# Reading a Helical Interface: Binder Design Against a CZB Domain

The target was the CZB domain-containing protein from Vogesella; CZB domains are zinc-binding modules best known from bacterial chemoreceptors. Its binding site posed a mixed chemical problem. Helices and a short loop presented greasy and aromatic side chains (V22, M26, Y29, F32, I33, F91, Y96, L103), small residues that left little room (A99, S100, A104), and a rim carrying acids (E15, E107, E111) and lysines (K25, K30). A binder had to cover the greasy surface without crowding the small residues or setting like charges against the rim.

Every structure and every binding effect described here was computed, not measured in a laboratory.

Target sequence: MAKAITAGTNASFMEVVKLDHVVYKMEIYKAFIGYHTLDAGQLSNHTHCRLGKWYYEGRGHQQCRDQTSYGQLEAPHARVHESGKAALQAFYAADYSAASQALATMEQSSEEVMGLLDRLVHLSH

Starting binder sequence: MSEERILKAIDVLDEEGNLLALVLMLELIVSLPGYEDSPRIKKAIEEWKNNPEFRKTKKEFYKEIEELKKLLQ

Predicted complex (target, then binder):
């Protein structure tokens, strides 16, 4: 009972994090089409978003740091944020090839983050 | 909002090759006031809406979002 409730709580957090990354990508796309102005400096870095706070200061750090998937999470998570900033900067500079390449890197890194999060949800209690 | 900028954004996502990204982009474009005043933007939207893999990707995305909503109740 308590173990299943804890696992369900972790699953809810991990699904919210997945949604946060969809929202993050949509903010970049909104900036591309001119829906709003977004400076690359306004994009959060990986240490100050919801997942980053969970990782460095929160329950992830306290409860999951001994898992292989936890240790593997930091680099691709940072790369999502770094490549998102690069894509926005490249688009504003009209370097559309570089923008496409940066987006491809962001998506590949995001898939890696999501896969690692899925493993953490199924392993963490 | 600039027609040319919107068309360039579609081209950038098309070149990336991620269908989900295109689904998200087009959903954002149709939420903008005035997109219907551009025959070029409407044509681009119509072409993607008729693409079977685009439709499949969109359906799968909204199914996943509905599952997330149930989880987060």
């Amino acid at each position: 009972m308590a173990k299943a409730i804890t696992a369900g709580t972790n699953a809810s957090f991990m699904e919210v994090v997945k949604l946060d990354h969809v929202v993050y990508k949509m903010e970049i796309y909104k900036a591309f089409i001119g829906y709003h102005t977004l400076d690359a400096g306004q994009l959060s870095n990986h240490t100050h978003c919801r997942l980053g706070k969970w990782y460095y200061e929160g329950r992830g750090h306290q409860q999951c740091r001994d898992q292989t998937s936890y240790g593997q999470l930091e680099a691709p998570h940072a790369r999502v944020h770094e490549s998102g900033k690069a894509a926005l900067q490249a688009f504003y500079a009209a370097d559309y090839s570089a923008a496409s390449q940066a987006l491809a890197t962001m998506e590949q890194s995001s898939e890696e983050v999501m896969g690692l999060l899925d493993r953490l949800v199924h392993l963490s209690h | 909002m600039s027609e040319e900028r919107i068309l360039k954004a579609i081209d950038v996502l098309d070149e990336e090759g991620n269908l989900l990204a295109l689904v998200l982009m087009l959903e954002l474009i149709v939420s903008l006031p005035g997109y219907e005043d551009s025959p070029r933007i409407k044509k681009a939207i119509e072409e993607w809406k008729n693409n079977p893999e685009f439709r499949k990707t969109k359906k799968e995305f909204y199914k996943e979002i509905e599952e997330l909503k149930k989880l987060l109740q």

The starting binder was a small helical protein of 73 residues. Its helix 1 lay along the target's F32, F91, S100 and L103, helix 2 covered M26, Y29 and I33, and helix 4 reached E15, V16, L19 and V22. Each candidate below was compared with the parent, meaning the best design so far.

## 1. V12W + E16L + L71N

The binder bearing V12W + E16L + L71N was predicted to underperform the parent by a wide margin, so the parent stayed. In the parent, binder V12 on helix 1 nestled against the target's F91, Y96, A99 and S100, and its backbone hydrogen-bonded to S100. W12 kept only the two aromatic contacts. L16 still met L103 and A104, as E16 had, while N71 on helix 4 lost L71's contact with the target's E15. Binder R5, K8 and A9 also lost contacts. Tryptophan was probably too large beside A99 and S100, though the three substitutions were not separated.

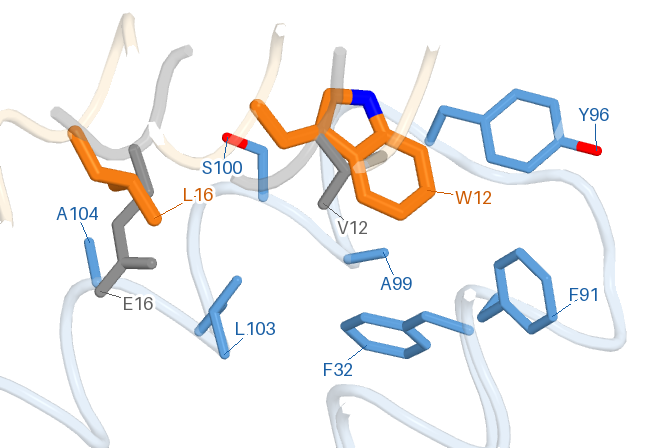
Close-up of V12W and E16L, with the old side chains in gray, the new ones in orange and the target's F32, F91, Y96, A99, S100, L103 and A104 in blue. Only one of the repeated predictions is pictured each time, with dashes for its possible hydrogen bonds; only those that persist from model to model count as bonds in the text.

## 2. R5Y + A9G + L32R

Relative to the parent, R5Y + A9G + L32R probably binds far worse, by prediction, and it was not carried forward. The parent's R5 side chain hydrogen-bonded to the backbone of the target's A31 and F32 and lay over F32, I33 and F91. A9 touched F32 and F91, and L32, in a loop, covered I33 and Y35. The candidate had no reliable predicted placement, so there were no new contacts to compare. One plausible factor was L32R, which put a charge where a greasy side chain had met I33.

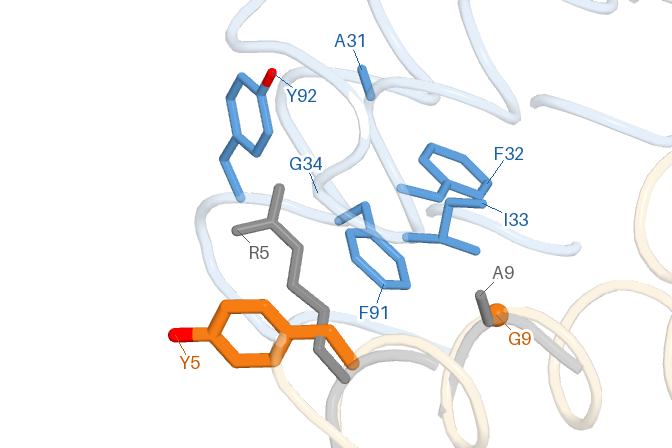
Close-up of R5Y and A9G, laid onto the parent's pose, near the target's A31, F32, I33, G34, F91 and Y92.

## 3. A9M + E16Y + L71Q

In silico, A9M + E16Y + L71Q should lower affinity for the target, and the parent was kept. M9 held the target's F32 but lost F91. Y16 made only faint contact with S100 and A104, whereas E16 had packed against L103 and A104 despite sitting near the like-charged E107. Q71 offered only weak touches around the target's E15. Elsewhere, R5 lost F32 and I33, and V12 lost F91. The larger side chains at 9 and 16 may have pushed helix 1 out of its close fit.

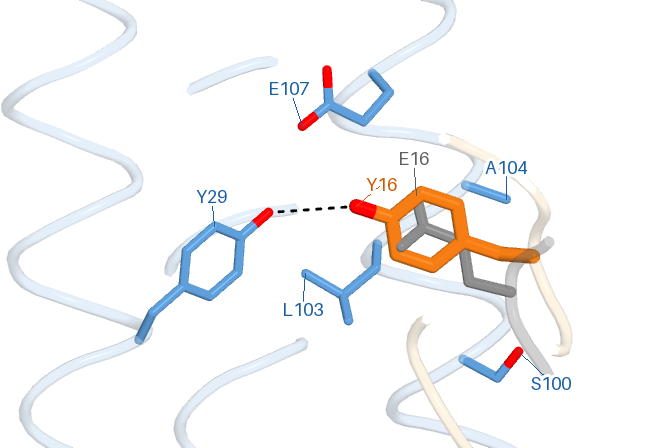
Close-up of E16Y beside the target's Y29, S100, L103, A104 and E107.

## 4. E16L + L24A + L71S

E16L + L24A + L71S made predicted binding no different, to within a small margin, and the parent remained in place. L16 kept E16's contacts with the target's L103 and A104, and its backbone hydrogen-bonded to S100. On helix 2, A24 still met M26 but no longer reached Y29. S71 had no lasting contact, and R5 lost I33. Removing the acid near E107 may have offset the contacts lost elsewhere. E16L had also been part of the first candidate, so its neutral showing here shifts suspicion there toward the other two substitutions, without proving it.

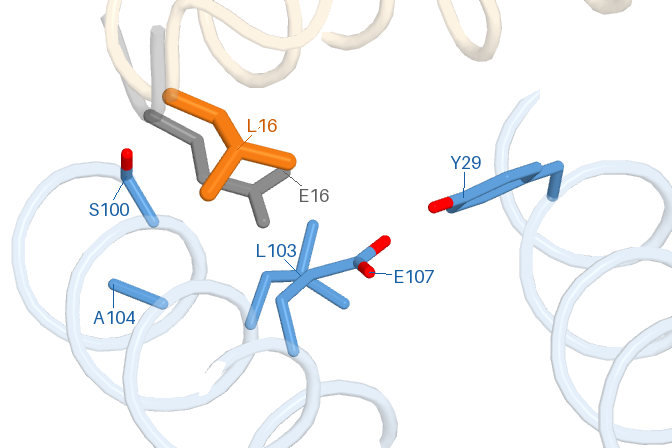
Close-up of E16L beside the target's Y29, S100, L103, A104 and E107.

## 5. E16A + A21G

The binder bearing E16A + A21G was predicted to outperform the parent, and both substitutions were carried forward. A16 kept the contacts with the target's L103 and A104, added S100, and no longer placed a negative charge near E107. At the start of helix 2, G21 only grazed Y29, which A21 had packed against. Nearby, L13 gained L103 and N18 gained a hydrogen bond to Y29. A small, neutral residue appeared to suit position 16, but A21G came with it, so the credit cannot be divided.

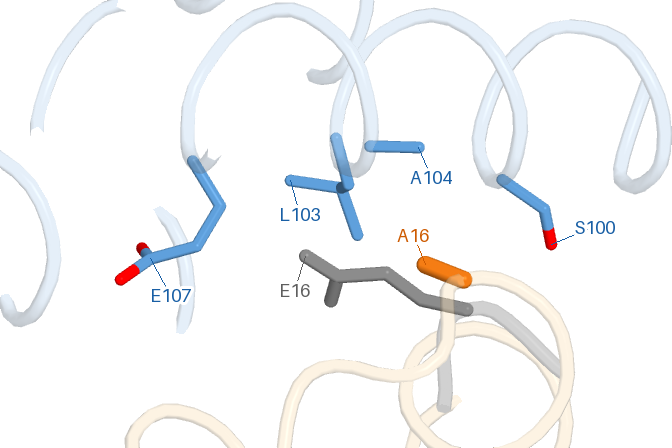
Close-up of E16A beside the target's S100, L103, A104 and E107.

## 6. L20N + L68I

Relative to the parent, L20N + L68I probably binds about the same, by prediction, and it was not adopted. L20, on helix 2, had no steady contact with the target, and N20 merely brushed E107. On helix 4, I68 kept both of L68's partners, the target's E15 and L19. Isoleucine and leucine are similar in size and greasiness, which probably explains why that exchange left the contacts intact.

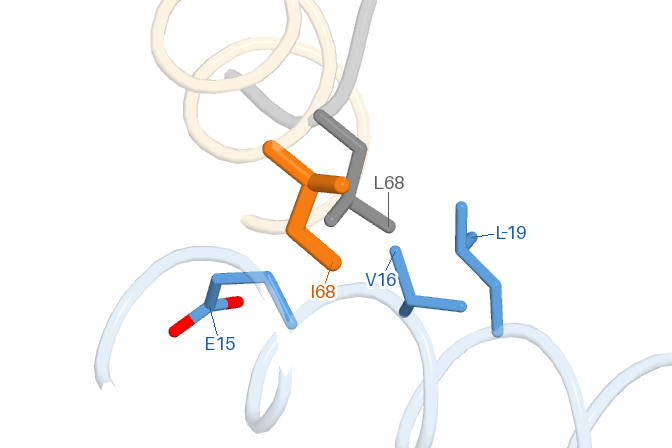
Close-up of L68I beside the target's E15, V16 and L19.

## 7. N18S + L20N + L24M

In silico, N18S + L20N + L24M should leave affinity for the target about where it was, and the parent was retained. N18, in the loop before helix 2, had hydrogen-bonded to the target's Y29 and packed against E107; S18 made only slight contact with either. N20 again just brushed E107. M24 kept M26 and Y29, gained K25 and lost V22. The longer methionine contact may have compensated for the weakened loop, but the contacts do not settle it.

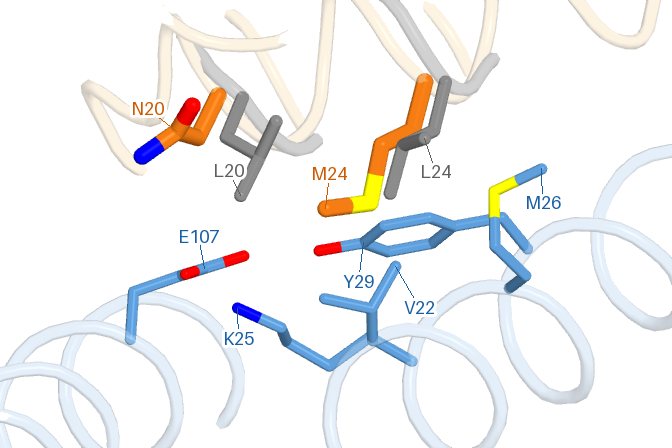
Close-up of L24M and L20N near the target's V22, K25, M26, Y29 and E107.

## 8. E15F + G21A + S31N

E15F + G21A + S31N made predicted binding far weaker, and the parent stayed. Binder E15, on helix 1, had rested against the target's S100, while G21 and S31 had only grazed Y29 and Y35. No dependable placement emerged for the candidate, so its contacts cannot explain the loss. A21 had been present in the starting binder, which makes it a less likely cause on its own. Bulky F15 may have crowded the surface near S100.

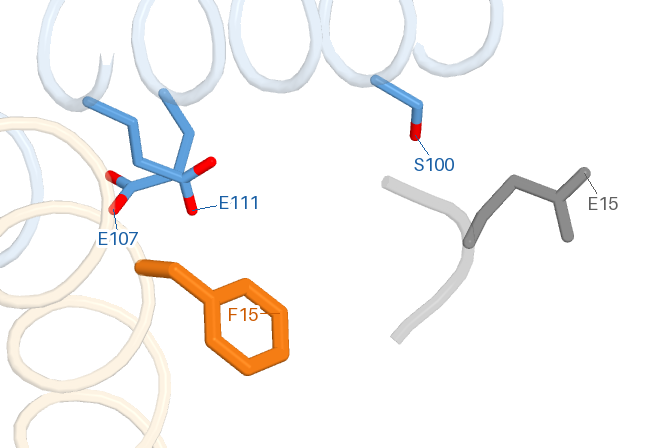
Close-up of E15F, laid onto the parent's pose, near the target's S100, E107 and E111.

## 9. K8M + A16L + F61Y

The binder bearing K8M + A16L + F61Y was predicted to underperform the parent badly, and nothing was carried forward. In the parent, K8 lay against the target's Y96, A16 fitted against S100, L103 and A104, and F61 on helix 4 covered V22. The candidate's position on the target could not be predicted with confidence. L16 had appeared earlier without a clear loss, so it is not an obvious culprit. F61Y added a polar group near greasy V22, which may have hurt, but the cause remains open.

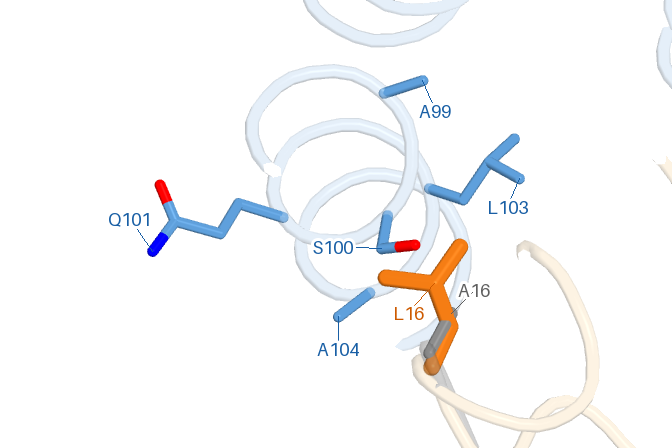
Close-up of A16L, laid onto the parent's pose, near the target's A99, S100, Q101, L103 and A104.

## 10. N18K + G21P + L68A

Relative to the parent, N18K + G21P + L68A probably binds far worse, by prediction, so the parent was kept. The substitutions replaced N18, with its hydrogen bond to the target's Y29 and packing on E107; G21, which grazed Y29; and L68, which covered the target's E15 and L19. Again the prediction gave no trustworthy arrangement to inspect. Proline restricts the backbone, so P21 may have unsettled helix 2, although the other two changes could also have contributed.

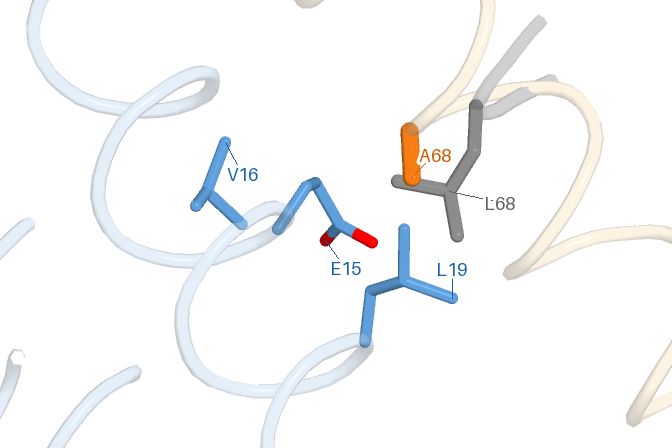
Close-up of L68A beside the target's E15, V16 and L19.

## 11. L28T + L71F

In silico, L28T + L71F should lower affinity for the target, and neither substitution was kept. On helix 2, L28 had covered M26, Y29 and K30. T28 lost all three and met I33 and Y35 instead, while L32 lost I33. F71 kept L71's contacts with the target's S12 and E15. The shorter, more polar threonine was probably a poorer cover for this greasy patch, though F71 was not tested apart from it.

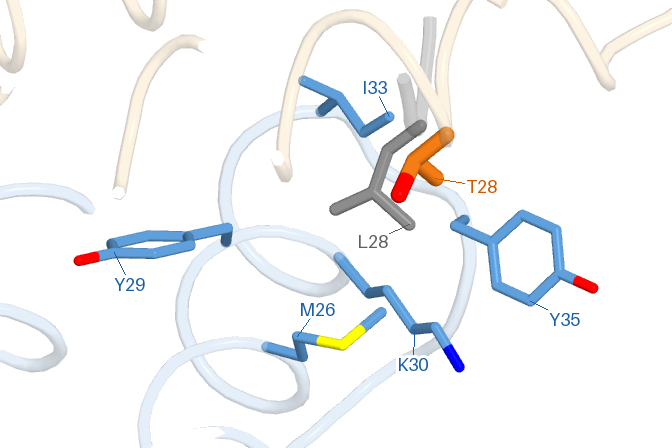
Close-up of L28T beside the target's M26, Y29, K30, I33 and Y35.

## 12. A9G + A16Q + L32F

A9G + A16Q + L32F made predicted binding far weaker, and the parent stayed. G9 lost the target's F91 and only grazed its F32. Q16 kept L103 but dropped S100 and A104. The binder's new F32 held Y35 but lost I33. Helix 1 suffered more widely: V12 lost its backbone hydrogen bond to S100, L13 lost L103, and E15 lost S100. Glycine's missing side chain and flexibility may have loosened this helix, but the three changes cannot be ranked.

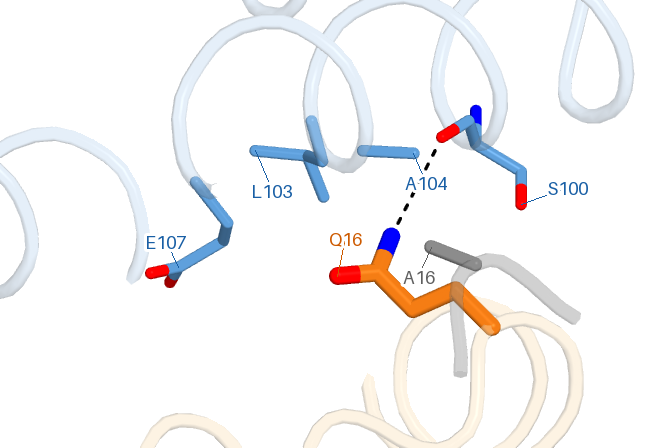
Close-up of A16Q beside the target's S100, L103, A104 and E107.

## 13. N18D + I29V + L32M

The binder bearing N18D + I29V + L32M was predicted to perform much like the parent, which was retained. D18 kept the hydrogen bond to the target's Y29 and the packing on E107, but put a like charge near that acid. V29, on helix 2, barely reached I33, which I29 had packed against. M32 preserved L32's contacts with I33 and Y35, and A16 lost A104. The retained contacts may have balanced these modest costs.

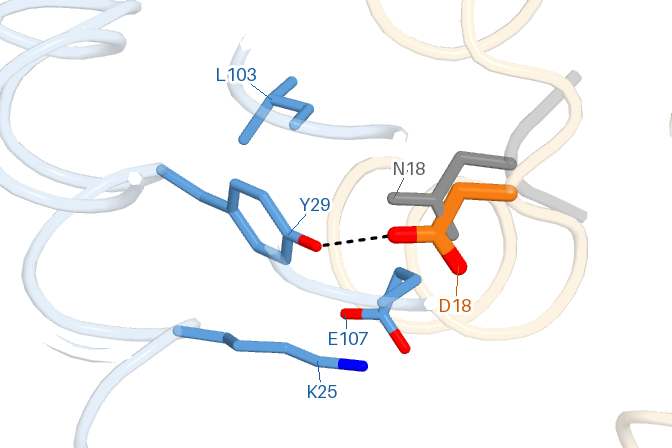
Close-up of N18D beside the target's K25, Y29, L103 and E107.

## 14. L20N + I65L

Relative to the parent, L20N + I65L probably binds about the same, by prediction, and it was set aside. N20 came only loosely near the target's E111. I65, on helix 4, had barely touched L19, and L65 had no steady contact. F61 lost V22. Both substituted positions sat at the margin of the interface, which probably limited their effect.

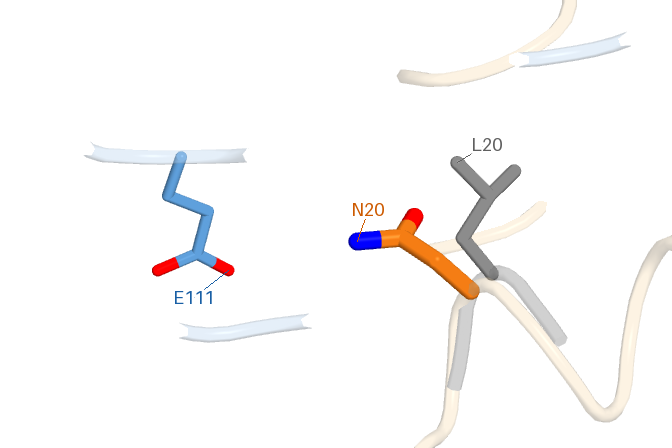
Close-up of L20N beside the target's E111.

## 15. L24M + L68I

In silico, L24M + L68I should not noticeably alter affinity for the target, and the parent remained. M24 kept L24's contacts with V22, M26 and Y29 and added K25. I68 again kept the target's E15 and L19. Both exchanges preserved greasy character, which fits the small predicted effect.

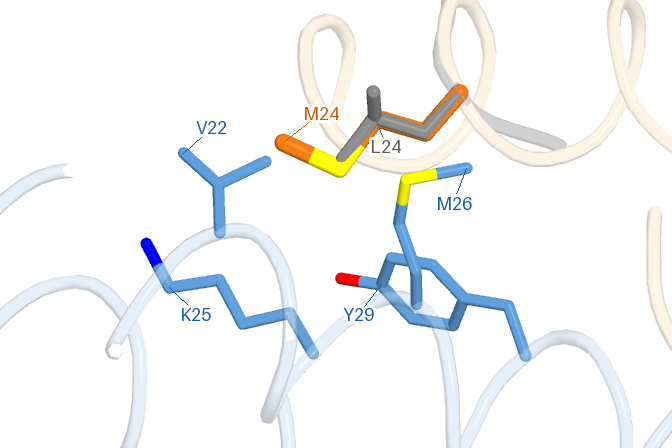
Close-up of L24M beside the target's V22, K25, M26 and Y29.

## 16. L13V + L20N + L24M

L13V + L20N + L24M made predicted binding stronger, and all three substitutions joined the parent. V13 kept L13's contacts with the target's Y29 and L103. N20 now hydrogen-bonded to E111, and M24 covered V22, K25, M26 and Y29. The binder's M1 gained I33, G34 and Y35. Against this, R5 lost F91, N18 lost its hydrogen bond to Y29, and I29 lost I33. The new polar contact and the added cover from M1 may have outweighed those losses. L20N and L24M had made little difference in earlier company, but L13V was never tested alone.

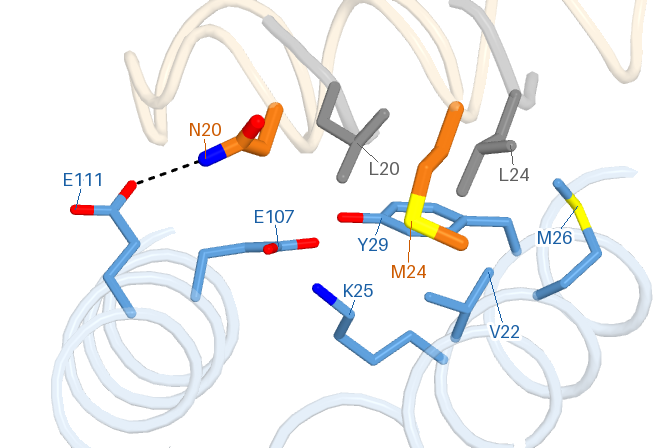
Close-up of L24M and L20N near the target's V22, K25, M26, Y29, E107 and E111.

## 17. M1K + L28M

The binder bearing M1K + L28M was predicted to underperform the parent, so neither substitution was kept. K1 lost M1's contacts with I33, G34 and Y35. M28 held M26, Y29 and K30 but dropped I33, although I29 regained it. K8 lost F91, N20 lost its hydrogen bond to E111, and M24 lost V22. A charged lysine was probably a poor replacement for greasy M1 beside I33.

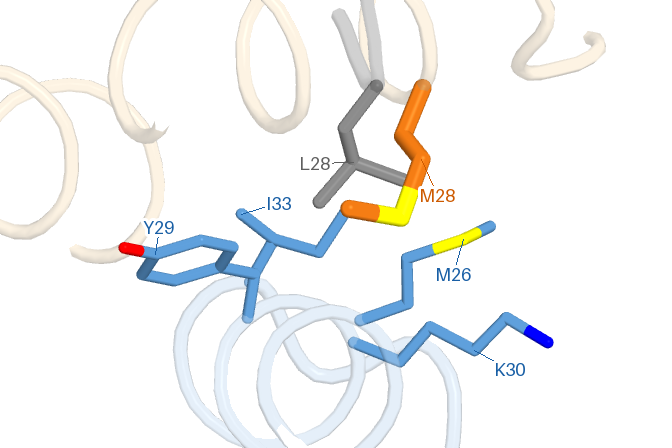
Close-up of L28M beside the target's M26, Y29, K30 and I33.

## The best design

The best design was the sixteenth candidate, predicted to bind far better than the starting binder. It differed from the start by L13V, E16A, L20N, A21G and L24M.

Final binder sequence: MSEERILKAIDVVDEAGNLNGLVMMLELIVSLPGYEDSPRIKKAIEEWKNNPEFRKTKKEFYKEIEELKKLLQ

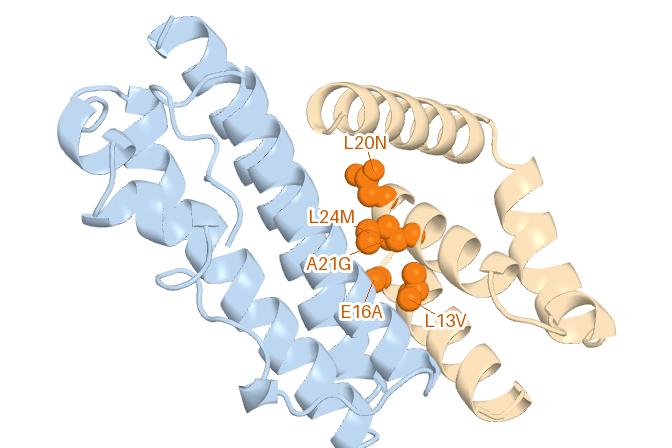
The whole final complex, with the target in pale blue, the binder in pale orange and the side chains that differ from the start as orange spheres.

## What this target wants from a binder

The predictions favor a helix 1 that fits closely. R5 should keep its hydrogen bonds to the backbone of the target's A31 and F32. Position 9 favors alanine: both glycine and methionine appeared only in losing sets. V12 suits the tight space by A99 and S100, where tryptophan appeared in a much weaker candidate. Position 16 favors a small, neutral side chain; leucine was tolerated once, while tyrosine and glutamine came with losses.

On helix 2, position 24 favors a greasy side chain that covers M26 and Y29, with methionine also reaching K25. L28 is best left alone, since threonine and methionine both arrived with losses. N20 can reach E111, but its benefit was seen only in company. Around I33 and Y35, greasy M1 and L32 are favored. Methionine was tolerated at 32, whereas arginine and phenylalanine there belonged to much weaker sets.

On helix 4, leucine or isoleucine at 68 covers the target's E15 and L19, and F61 covers V22. What to avoid is bulk beside the small residues, charge on the greasy patch and proline at position 21, with the caution that most of these warnings come from substitutions tested together.